A nanobody against a macro domain-containing protein

The starting design is a nanobody of 116 residues that sits across helices, strands and loops of its target, a macro domain-containing protein. All structures and outcomes here are computed, not measured, and real binding may differ.

Target sequence: MDFREIQQDLFAMDDHYTLAHCISADARMGAGIAVQFRQRFGLEILQEQAQQEPLEIGQCYSVGRTLNLVTKAKFSNKPTYQSFTRAVESMRDICVRDGLNKLAMPQIGCGLDRLKWDKVRGIIQDAFAETDVEIVVCTL

Starting nanobody: QVQLVESGGGLVRTGGSLRLSCAASGSSLTRYLVKWYRQAPGLQREWIATILGKDKSQYASSVEGRFTGSRENEETVYLYLNNLEPEDTAVYYCEVQSYKTGQFYWGQGTQVTVSS

This is the structural model for those sequences.
Amino acid sequence: MDFREIQQDLFAMDDHYTLAHCISADARMGAGIAVQFRQRFGLEILQEQAQQEPLEIGQCYSVGRTLNLVTKAKFSNKPTYQSFTRAVESMRDICVRDGLNKLAMPQIGCGLDRLKWDKVRGIIQDAFAETDVEIVVCTL
Amino acid sequence: QVQLVESGGGLVRTGGSLRLSCAASGSSLTRYLVKWYRQAPGLQREWIATILGKDKSQYASSVEGRFTGSRENEETVYLYLNNLEPEDTAVYYCEVQSYKTGQFYWGQGTQVTVSS
């Protein structure tokens, strides 16, 4: 694993990078960076599925160029470190399974979700420790 | 629980075409995220396609423009392989992830062999 934090617009990363963000099980994507993900990448399949039955908390779903970590039940809820950790481990498994070697993300789980970046960084680094995945964390 | 059967593989000459299918037994695939992988002898498993809808799919760069995926009904997903090359020789697998539970399932694969 190669892990870097840079000052960069996440959406300006070249198209070899898979982009990750957190969502709720209702797949509403109504605030924060998830709005831009929804608008840019056409994540309608997740929303259609969530209308029938909620997505599984602690899982990640790969759609198009995106990795969608389900960390909480409802749009207005907050994740726990446990649900966040499970979703990150699911994301790692997908990256290995799908051969996704270049991953970019914001400080996921922070901001509106209120997890602390120092802890989140450790969770991500531990989950990917045995992988060859390049991880770039983008901040503005 | 879902059981998957891949079929449609075979021996084909360079430049030929095949249609692979992934069929569910005992359940619908409409609540599943469906992907195709392949594994050539001595190589790691390679993701090749994700099937998003009837005519909406994603592809690895190695097969883009030559392979087309589709979901034509609730129980079967297809992968159309065109302009095949010897490097496409592999066992082709479908894998599904349940939107409801997050669980993964895969079949035993179908052999594609491309001769010069």
């Amino acid at each position: 694993m190669d892990f870097r934090e840079i000052q960069q617009d996440l959406f300006a990363m070249d198209d070899h990078y898979t982009l990750a963000h957190c969502i709720s099980a209702d797949a509403r994507m109504g605030a924060g960076i998830a709005v831009q993900f929804r608008q840019r990448f056409g994540l309608e399949i997740l929303q259609e599925q969530a209308q029938q039955e909620p997505l599984e908390i602690g899982q990640c779903y790969s759609v198009g160029r995106t990795l969608n970590l389900v960390t909480k039940a409802k749009f207005s809820n907050k994740p726990t470190y446990q649900s966040f950790t499970r979703a990150v481990e699911s994301m790692r498994d997908i990256c290995v399974r799908d051969g996704l070697n270049k991953l970019a993300m914001p400080q996921i789980g922070c901001g509106l979700d209120r997890l602390k970046w120092d802890k989140v960084r450790g969770i991500i680094q531990d989950a990917f420790a045995e992988t060859d995945v390049e991880i770039v964390v983008c901040t503005l | 629980q879902v059981q998957l059967v891949e079929s449609g593989g075979g021996l084909v000459r360079t430049g030929g075409s095949l249609r692979l299918s992934c069929a569910a037994s005992g359940s619908s695939l409409t609540r599943y995220l469906v992907k195709w992988y392949r594994q050539a002898p001595g190589l790691q498993r390679e993701w090749i396609a994700t099937i998003l809808g009837k005519d909406k799919s994603q592809y690895a760069s190695s097969v883009e423009g030559r392979f087309t995926g589709s979901r034509e009904n609730e129980e079967t997903v297809y992968l159309y392989l065109n302009n095949l090359e010897p490097e496409d020789t592999a066992v082709y697998y479908c894998e599904v992830q349940s939107y409801k539970t997050g669980q993964f399932y895969w079949g035993q694969g179908t052999q594609v062999t491309v001769s010069s």

Numbering runs sequentially along each chain, without an antibody scheme. In the nanobody's first binding loop, CDR1, Arg31 reaches the target's Gln49, Gln52 and Glu53. CDR2 rests on the target's Val63 and Gly64, while CDR3 lies along its Tyr61 and extends to its Arg97. The nanobody's Lys35, Tyr37 and Trp47 gather around the target's Asp98. Each round mutates the baseline, the best nanobody so far, and is compared with it.

1. What happens with tyrosine in place of Glu95 and aspartate in place of Phe104? Both original residues lie against the target's Arg97, and Glu95 forms a salt bridge with it while sitting near the like-charged Asp98. Prediction: the pair is expected to hurt. Tyr95 hydrogen bonds to Arg97, but Asp104 finds no steady partner, and the nanobody's Arg31 loses its salt bridge to the target's Glu53. The lost charge pairs and packing may both contribute.

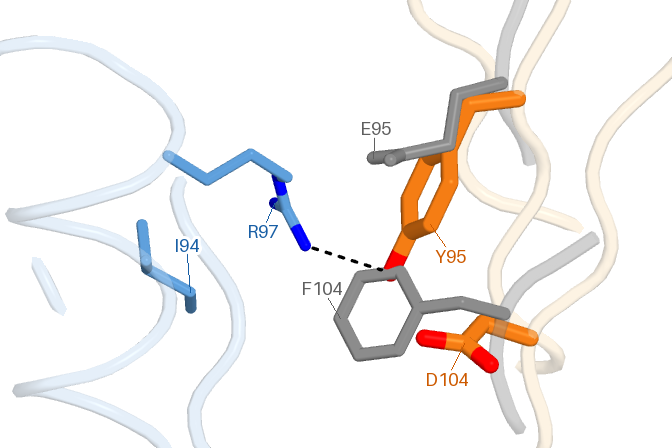
Tyrosine in place of Glu95 and aspartate in place of Phe104 near the target's Ile94 and Arg97, with old side chains gray, new ones orange and target residues blue. Only one of the repeated predictions is pictured each time, with dashes for its possible hydrogen bonds; the text follows the consensus of the predictions, so the two can differ.

2. How does proline in place of Gly102 fare? This CDR3 glycine only grazes the target's Glu56, Gln59 and Tyr61. Prediction: computed binding goes down. Pro102 just brushes Gln59. New hydrogen bonds appear elsewhere, but the nanobody's Thr30 and Arg31 each lose one to the target's Gln49. Proline restricts the backbone far more than glycine, so it may reshape the loop and shift the pose.

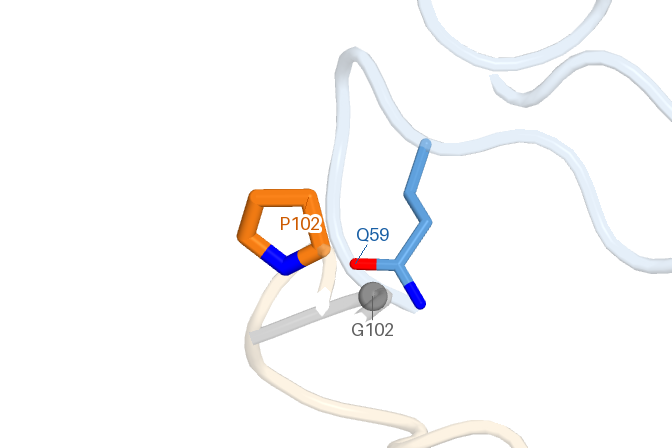
Proline in place of Gly102 by the target's Gln59, with the old binder laid onto the new pose.

3. What about arginine in place of Tyr99, together with proline in place of Gly102? Tyr99 packs against the target's Gln49, Leu55 and Tyr61, and its backbone hydrogen bonds to Tyr61; Gly102 makes only glancing contact. Prediction: a large loss, with no reliable bound arrangement. Proline alone costs less, which suggests that a charge on this partly hydrophobic patch adds to the damage.

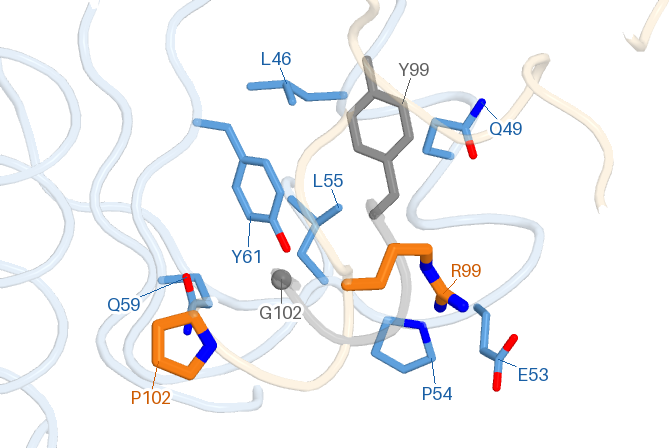
Arginine in place of Tyr99 and proline in place of Gly102, laid onto the earlier pose near the target's Gln49, Leu55, Gln59 and Tyr61.

4. What does tyrosine in place of Leu52 do? This CDR2 leucine rests on the target's Val63. Prediction: a loss in computed binding. Tyr52 rests on the same valine, so the contacts do not explain the result.

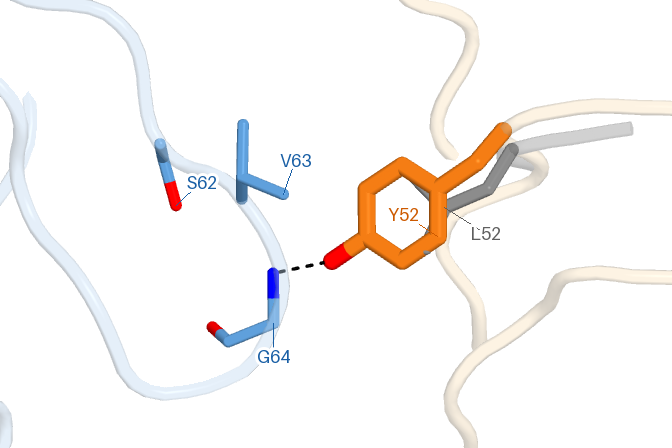
Tyrosine in place of Leu52 beside the target's Ser62, Val63 and Gly64.

5. What comes of serine in place of Lys100? The lysine leans on the target's Glu53 without forming a salt bridge. Prediction: computed binding goes up, and this becomes the baseline. Ser100 hydrogen bonds to Glu53, and the nanobody's Arg31 gains a hydrogen bond to that glutamate's backbone. A neutral hydrogen-bond donor may suit this spot better than a second positive charge near Arg31.

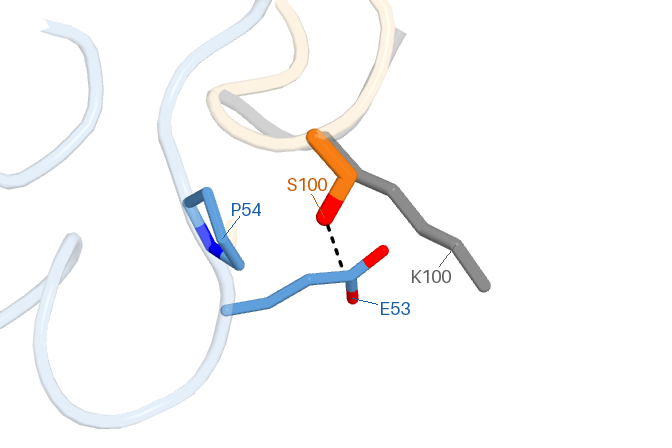
Serine in place of Lys100 beside the target's Glu53 and Pro54.

6. How does glutamine in place of Ser100 compare? The serine hydrogen bonds to the target's Glu53. Prediction: affinity is expected to stay about the same, so serine remains. Gln100 keeps the hydrogen bond and also packs against Glu53. Polar character seems to matter more here than exact length.

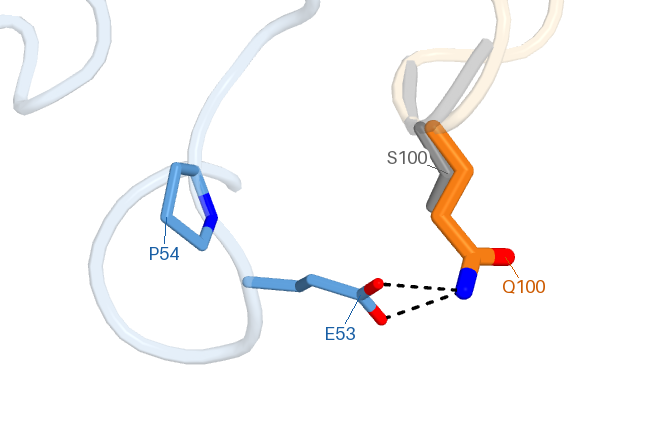
Glutamine in place of Ser100 beside the target's Glu53 and Pro54.

7. What follows from isoleucine in place of Leu33 and serine in place of Gly102? Leu33 skims the target's Ser62, and Gly102 skims its Glu56, Gln59 and Tyr61. Prediction: the pair is expected to hurt badly. Ile33 now meets Tyr61 and Ser102 meets Gln59, but the nanobody's Arg31 loses packing on the target's Gln49 and its bond to the Glu53 backbone. Lys35 also loses a hydrogen bond to Ser62. Either mutation could be unsettling CDR1.

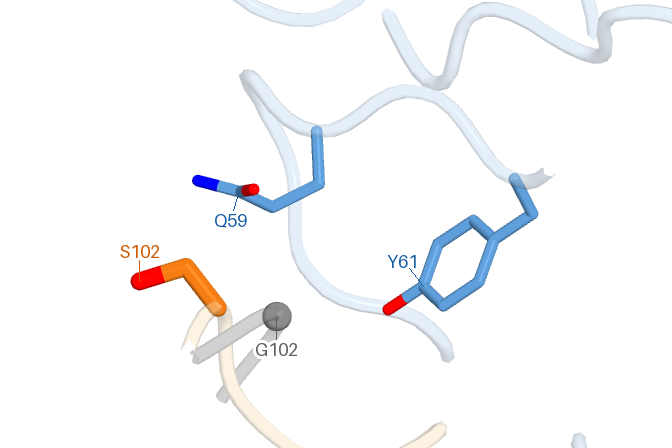
Serine in place of Gly102 near the target's Gln59 and Tyr61.

8. What about glutamine in place of Thr30 and proline in place of Ser100? The backbone of Thr30 hydrogen bonds to the target's Gln49, and Ser100 bonds to its Glu53. Prediction: computed binding drops sharply, and the pose becomes uncertain. Proline cannot donate a hydrogen bond and may distort CDR3, though its effect cannot be separated from the glutamine's.

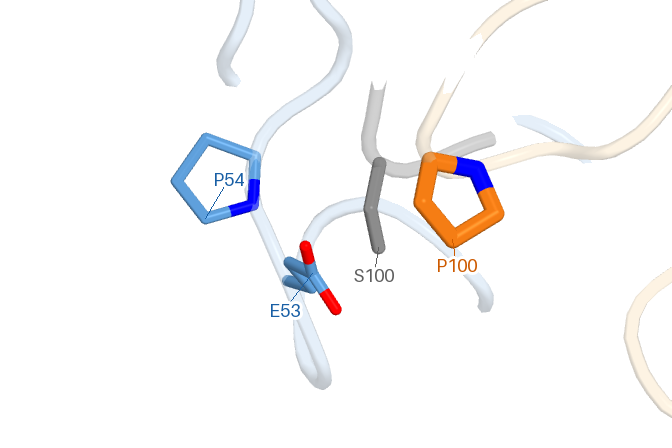
Proline in place of Ser100 near the target's Glu53 and Pro54.

9. How do leucine in place of Gln58 and isoleucine in place of Tyr99 fare? Gln58 hydrogen bonds to the backbone of the target's Gly64, while Tyr99 covers its Gln49, Leu55 and Tyr61. Prediction: a gain, and both mutations enter the baseline. Leu58 packs against the target's Phe41, and Ile99 keeps the Gln49 and Tyr61 contacts, including the backbone hydrogen bond. The nanobody's Leu33 now nestles against the target's Ile45, Leu46 and Tyr61. Its Arg45 no longer crowds the like-charged Arg97, although Ser100 loses its hydrogen bond. Closer hydrophobic packing probably drives the gain, but neither mutation can take the credit alone.

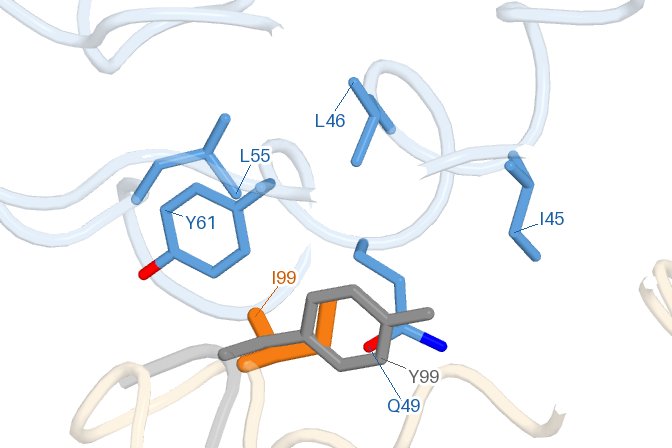
Isoleucine in place of Tyr99 among the target's Ile45, Leu46, Gln49, Leu55 and Tyr61.

10. What happens with lysine in place of Arg31 and proline in place of Ser98? Arg31 hydrogen bonds to the target's Gln49 and Glu53, forms a salt bridge with the latter and lies against Gln52; Ser98 hardly reaches the target's Tyr61. Prediction: a large loss, with no dependable pose. Lysine keeps the charge but lacks arginine's broad hydrogen-bonding head, and proline may bend CDR3. Either could be responsible.

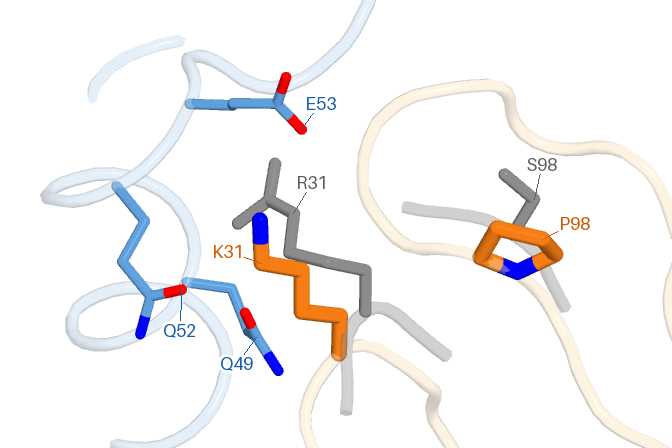
Lysine in place of Arg31 and proline in place of Ser98, shown with the target's Gln49, Gln52 and Glu53.

11. What does leucine in place of Ser100 do? In this baseline the serine only brushes the target's Glu53 and Glu56. Prediction: computed binding falls steeply. Leu100 presses against Glu53, and the nanobody's Arg31 loses both its salt bridge and its hydrogen bond to that residue's backbone. A greasy neighbour likely disrupts this charge pair, whereas the similarly sized but polar glutamine is tolerated in round 6.

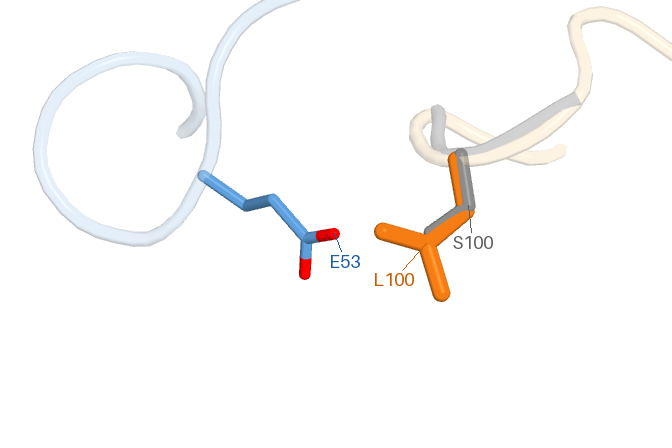
Leucine in place of Ser100 beside the target's Glu53.

12. What about methionine in place of Leu33 and asparagine in place of Gln97? Leu33 sits among the target's Ile45, Leu46, Tyr61 and Val63. Gln97 lies on Tyr61 and hydrogen bonds to the backbone of the target's Cys60 and Ser62. Prediction: expected affinity is far lower, and no convincing complex emerges. The shorter asparagine may fall short of the strand, or methionine may fit the patch poorly.

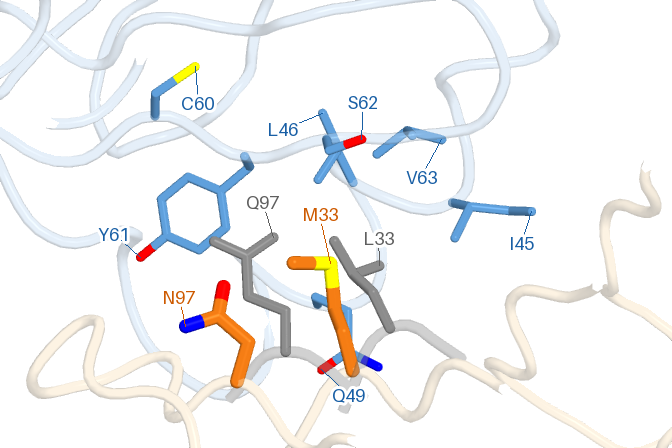
Methionine in place of Leu33 and asparagine in place of Gln97 near the target's Ile45, Leu46 and Cys60 through Val63.

13. How does phenylalanine in place of Leu33 compare? The leucine occupies the hydrophobic patch at the target's Ile45, Leu46, Tyr61 and Val63. Prediction: a large loss. Phe33 touches the same residues, and the nanobody's Ser100 regains its hydrogen bond. However, its Arg45 loses a salt bridge to the target's Asp98, and its Trp47 and Thr50 come away from the target's Gly64. The bulkier ring may prop that side of the interface open.

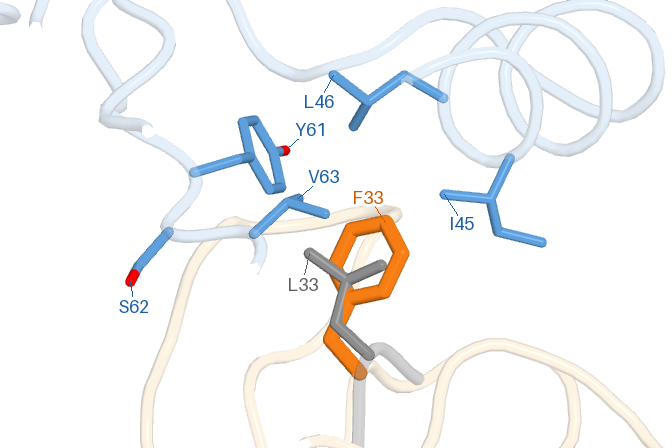
Phenylalanine in place of Leu33 among the target's Ile45, Leu46, Tyr61 and Val63.

14. What comes of leucine in place of Lys35? The lysine hydrogen bonds to the target's Ser62 and forms a salt bridge with its Asp98. Prediction: computed binding is essentially unchanged, and lysine stays. Leu35 only grazes Ser62. The nanobody's Leu58 moves from the target's Phe41 to Val63 and Gly64, and Ser100 again bonds to Glu53. These adjustments may compensate, or the salt bridge may be worth little.

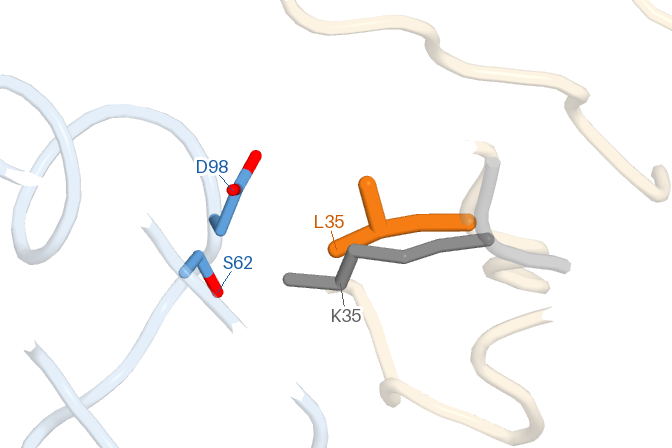
Leucine in place of Lys35 near the target's Ser62 and Asp98.

15. What follows from threonine in place of Ser98 and alanine in place of Phe104? Ser98 skims the target's Tyr61, while Phe104 rests on its Ile94 and Arg97. Prediction: the pair is expected to hurt greatly, leaving the pose unresolved. Losing the ring's packing is a plausible cause, as in round 1, but Phe104 is not changed alone in either case.

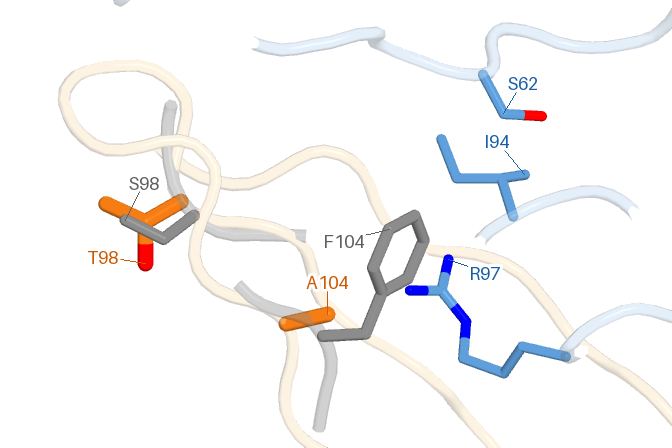
Threonine in place of Ser98 and alanine in place of Phe104, shown with the target's Ser62, Ile94 and Arg97.

16. How do tyrosine in place of Ile99 and proline in place of Thr101 fare? Ile99 lies against the target's Gln49 and Tyr61, with a backbone hydrogen bond to the latter; Thr101 just reaches the target's Gln59. Prediction: computed binding goes far down, with no trustworthy pose. Earlier baselines accommodate Tyr99, so suspicion falls on proline, although tyrosine may also fit this baseline less well.

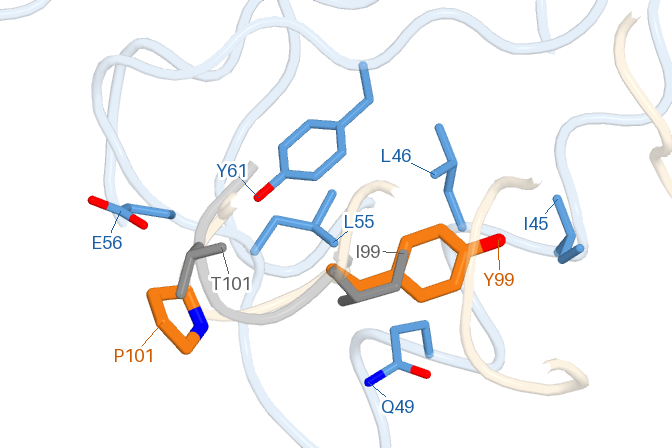
Tyrosine in place of Ile99 and proline in place of Thr101 near the target's Gln49, Leu55, Glu56 and Tyr61.

17. What happens with glutamine in place of Leu33 and phenylalanine in place of Leu58? Leu33 contacts the target's Ile45, Leu46, Tyr61 and Val63, and Leu58 contacts its Phe41. Prediction: a large loss, and the nanobody cannot be placed reliably. Burying a polar amide in a hydrophobic patch is probably costly, and the larger ring at 58 could contribute too.

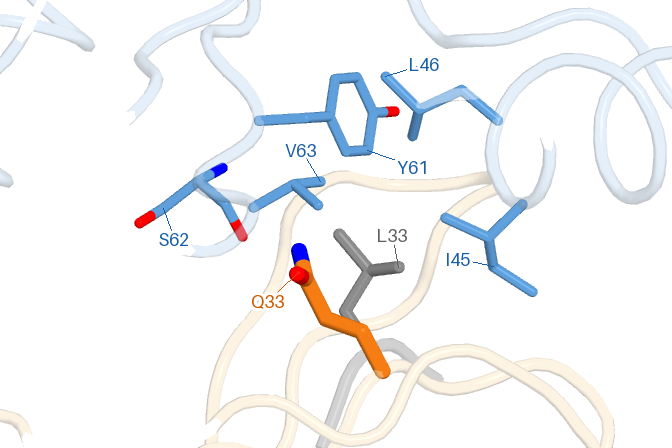
Glutamine in place of Leu33, laid onto the earlier pose among the target's Ile45, Leu46, Tyr61 and Val63.

18. What does tyrosine in place of Ser100 do? The serine makes light contact with the target's Glu53 and Glu56. Prediction: expected affinity is much lower, with no well-defined pose. Despite its hydroxyl, tyrosine is mostly a large, nonpolar ring, which may disturb the surroundings of Glu53 as leucine seems to.

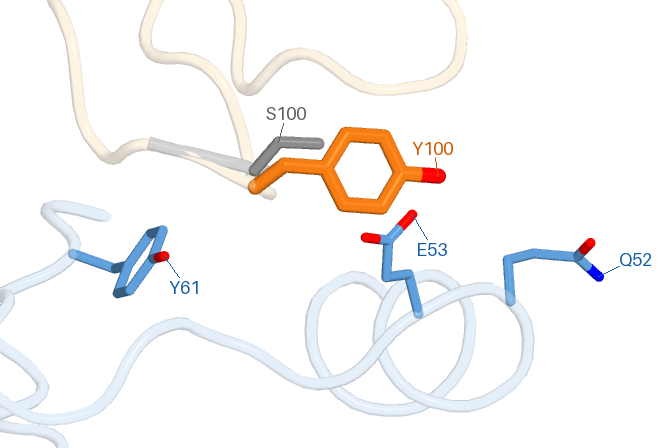
Tyrosine in place of Ser100 near the target's Gln52, Glu53 and Tyr61.

The best design is the baseline from round 9, with leucine in place of Gln58, isoleucine in place of Tyr99 and serine in place of Lys100. Its interface is modelled with confidence, and its predicted affinity is far higher than the starting design's.

Final nanobody: QVQLVESGGGLVRTGGSLRLSCAASGSSLTRYLVKWYRQAPGLQREWIATILGKDKSLYASSVEGRFTGSRENEETVYLYLNNLEPEDTAVYYCEVQSISTGQFYWGQGTQVTVSS

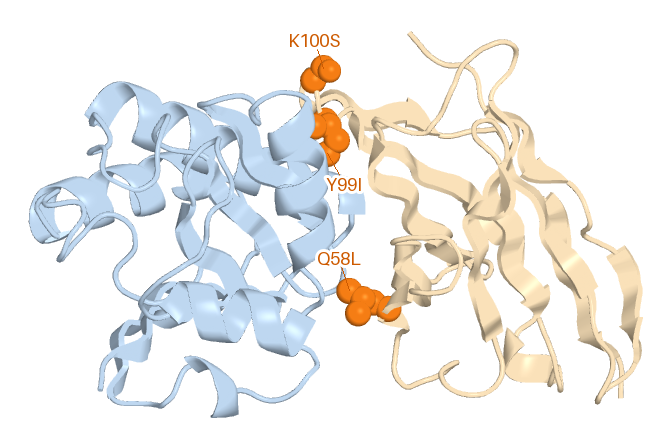
The final complex, with the target pale blue, the nanobody pale orange and side chains that differ from the start as orange spheres.

For this target, the predictions favor a hydrophobic centre with moderately sized side chains. The nanobody's Leu33 covers the target's Ile45, Leu46, Tyr61 and Val63, with Ile99 alongside on Tyr61 and Leu58 on Phe41. Leucine is preferred to an aromatic ring at both 33 and 52.

Around that centre, the favored design keeps Arg31 on the target's Gln49 and Glu53, Gln97 on the backbone of its Cys60 and Ser62, and Phe104 on its Ile94 and Arg97, though none of these is mutated alone. Position 100 does best with a neutral polar residue such as serine or glutamine, while the charge on Lys35 appears dispensable.

The predictions argue against leucine or tyrosine at 100, and against proline in CDR3, although only Pro102 is tested by itself. They also favor checking the whole interface, since a mutation can keep its own contacts while costing others some distance away.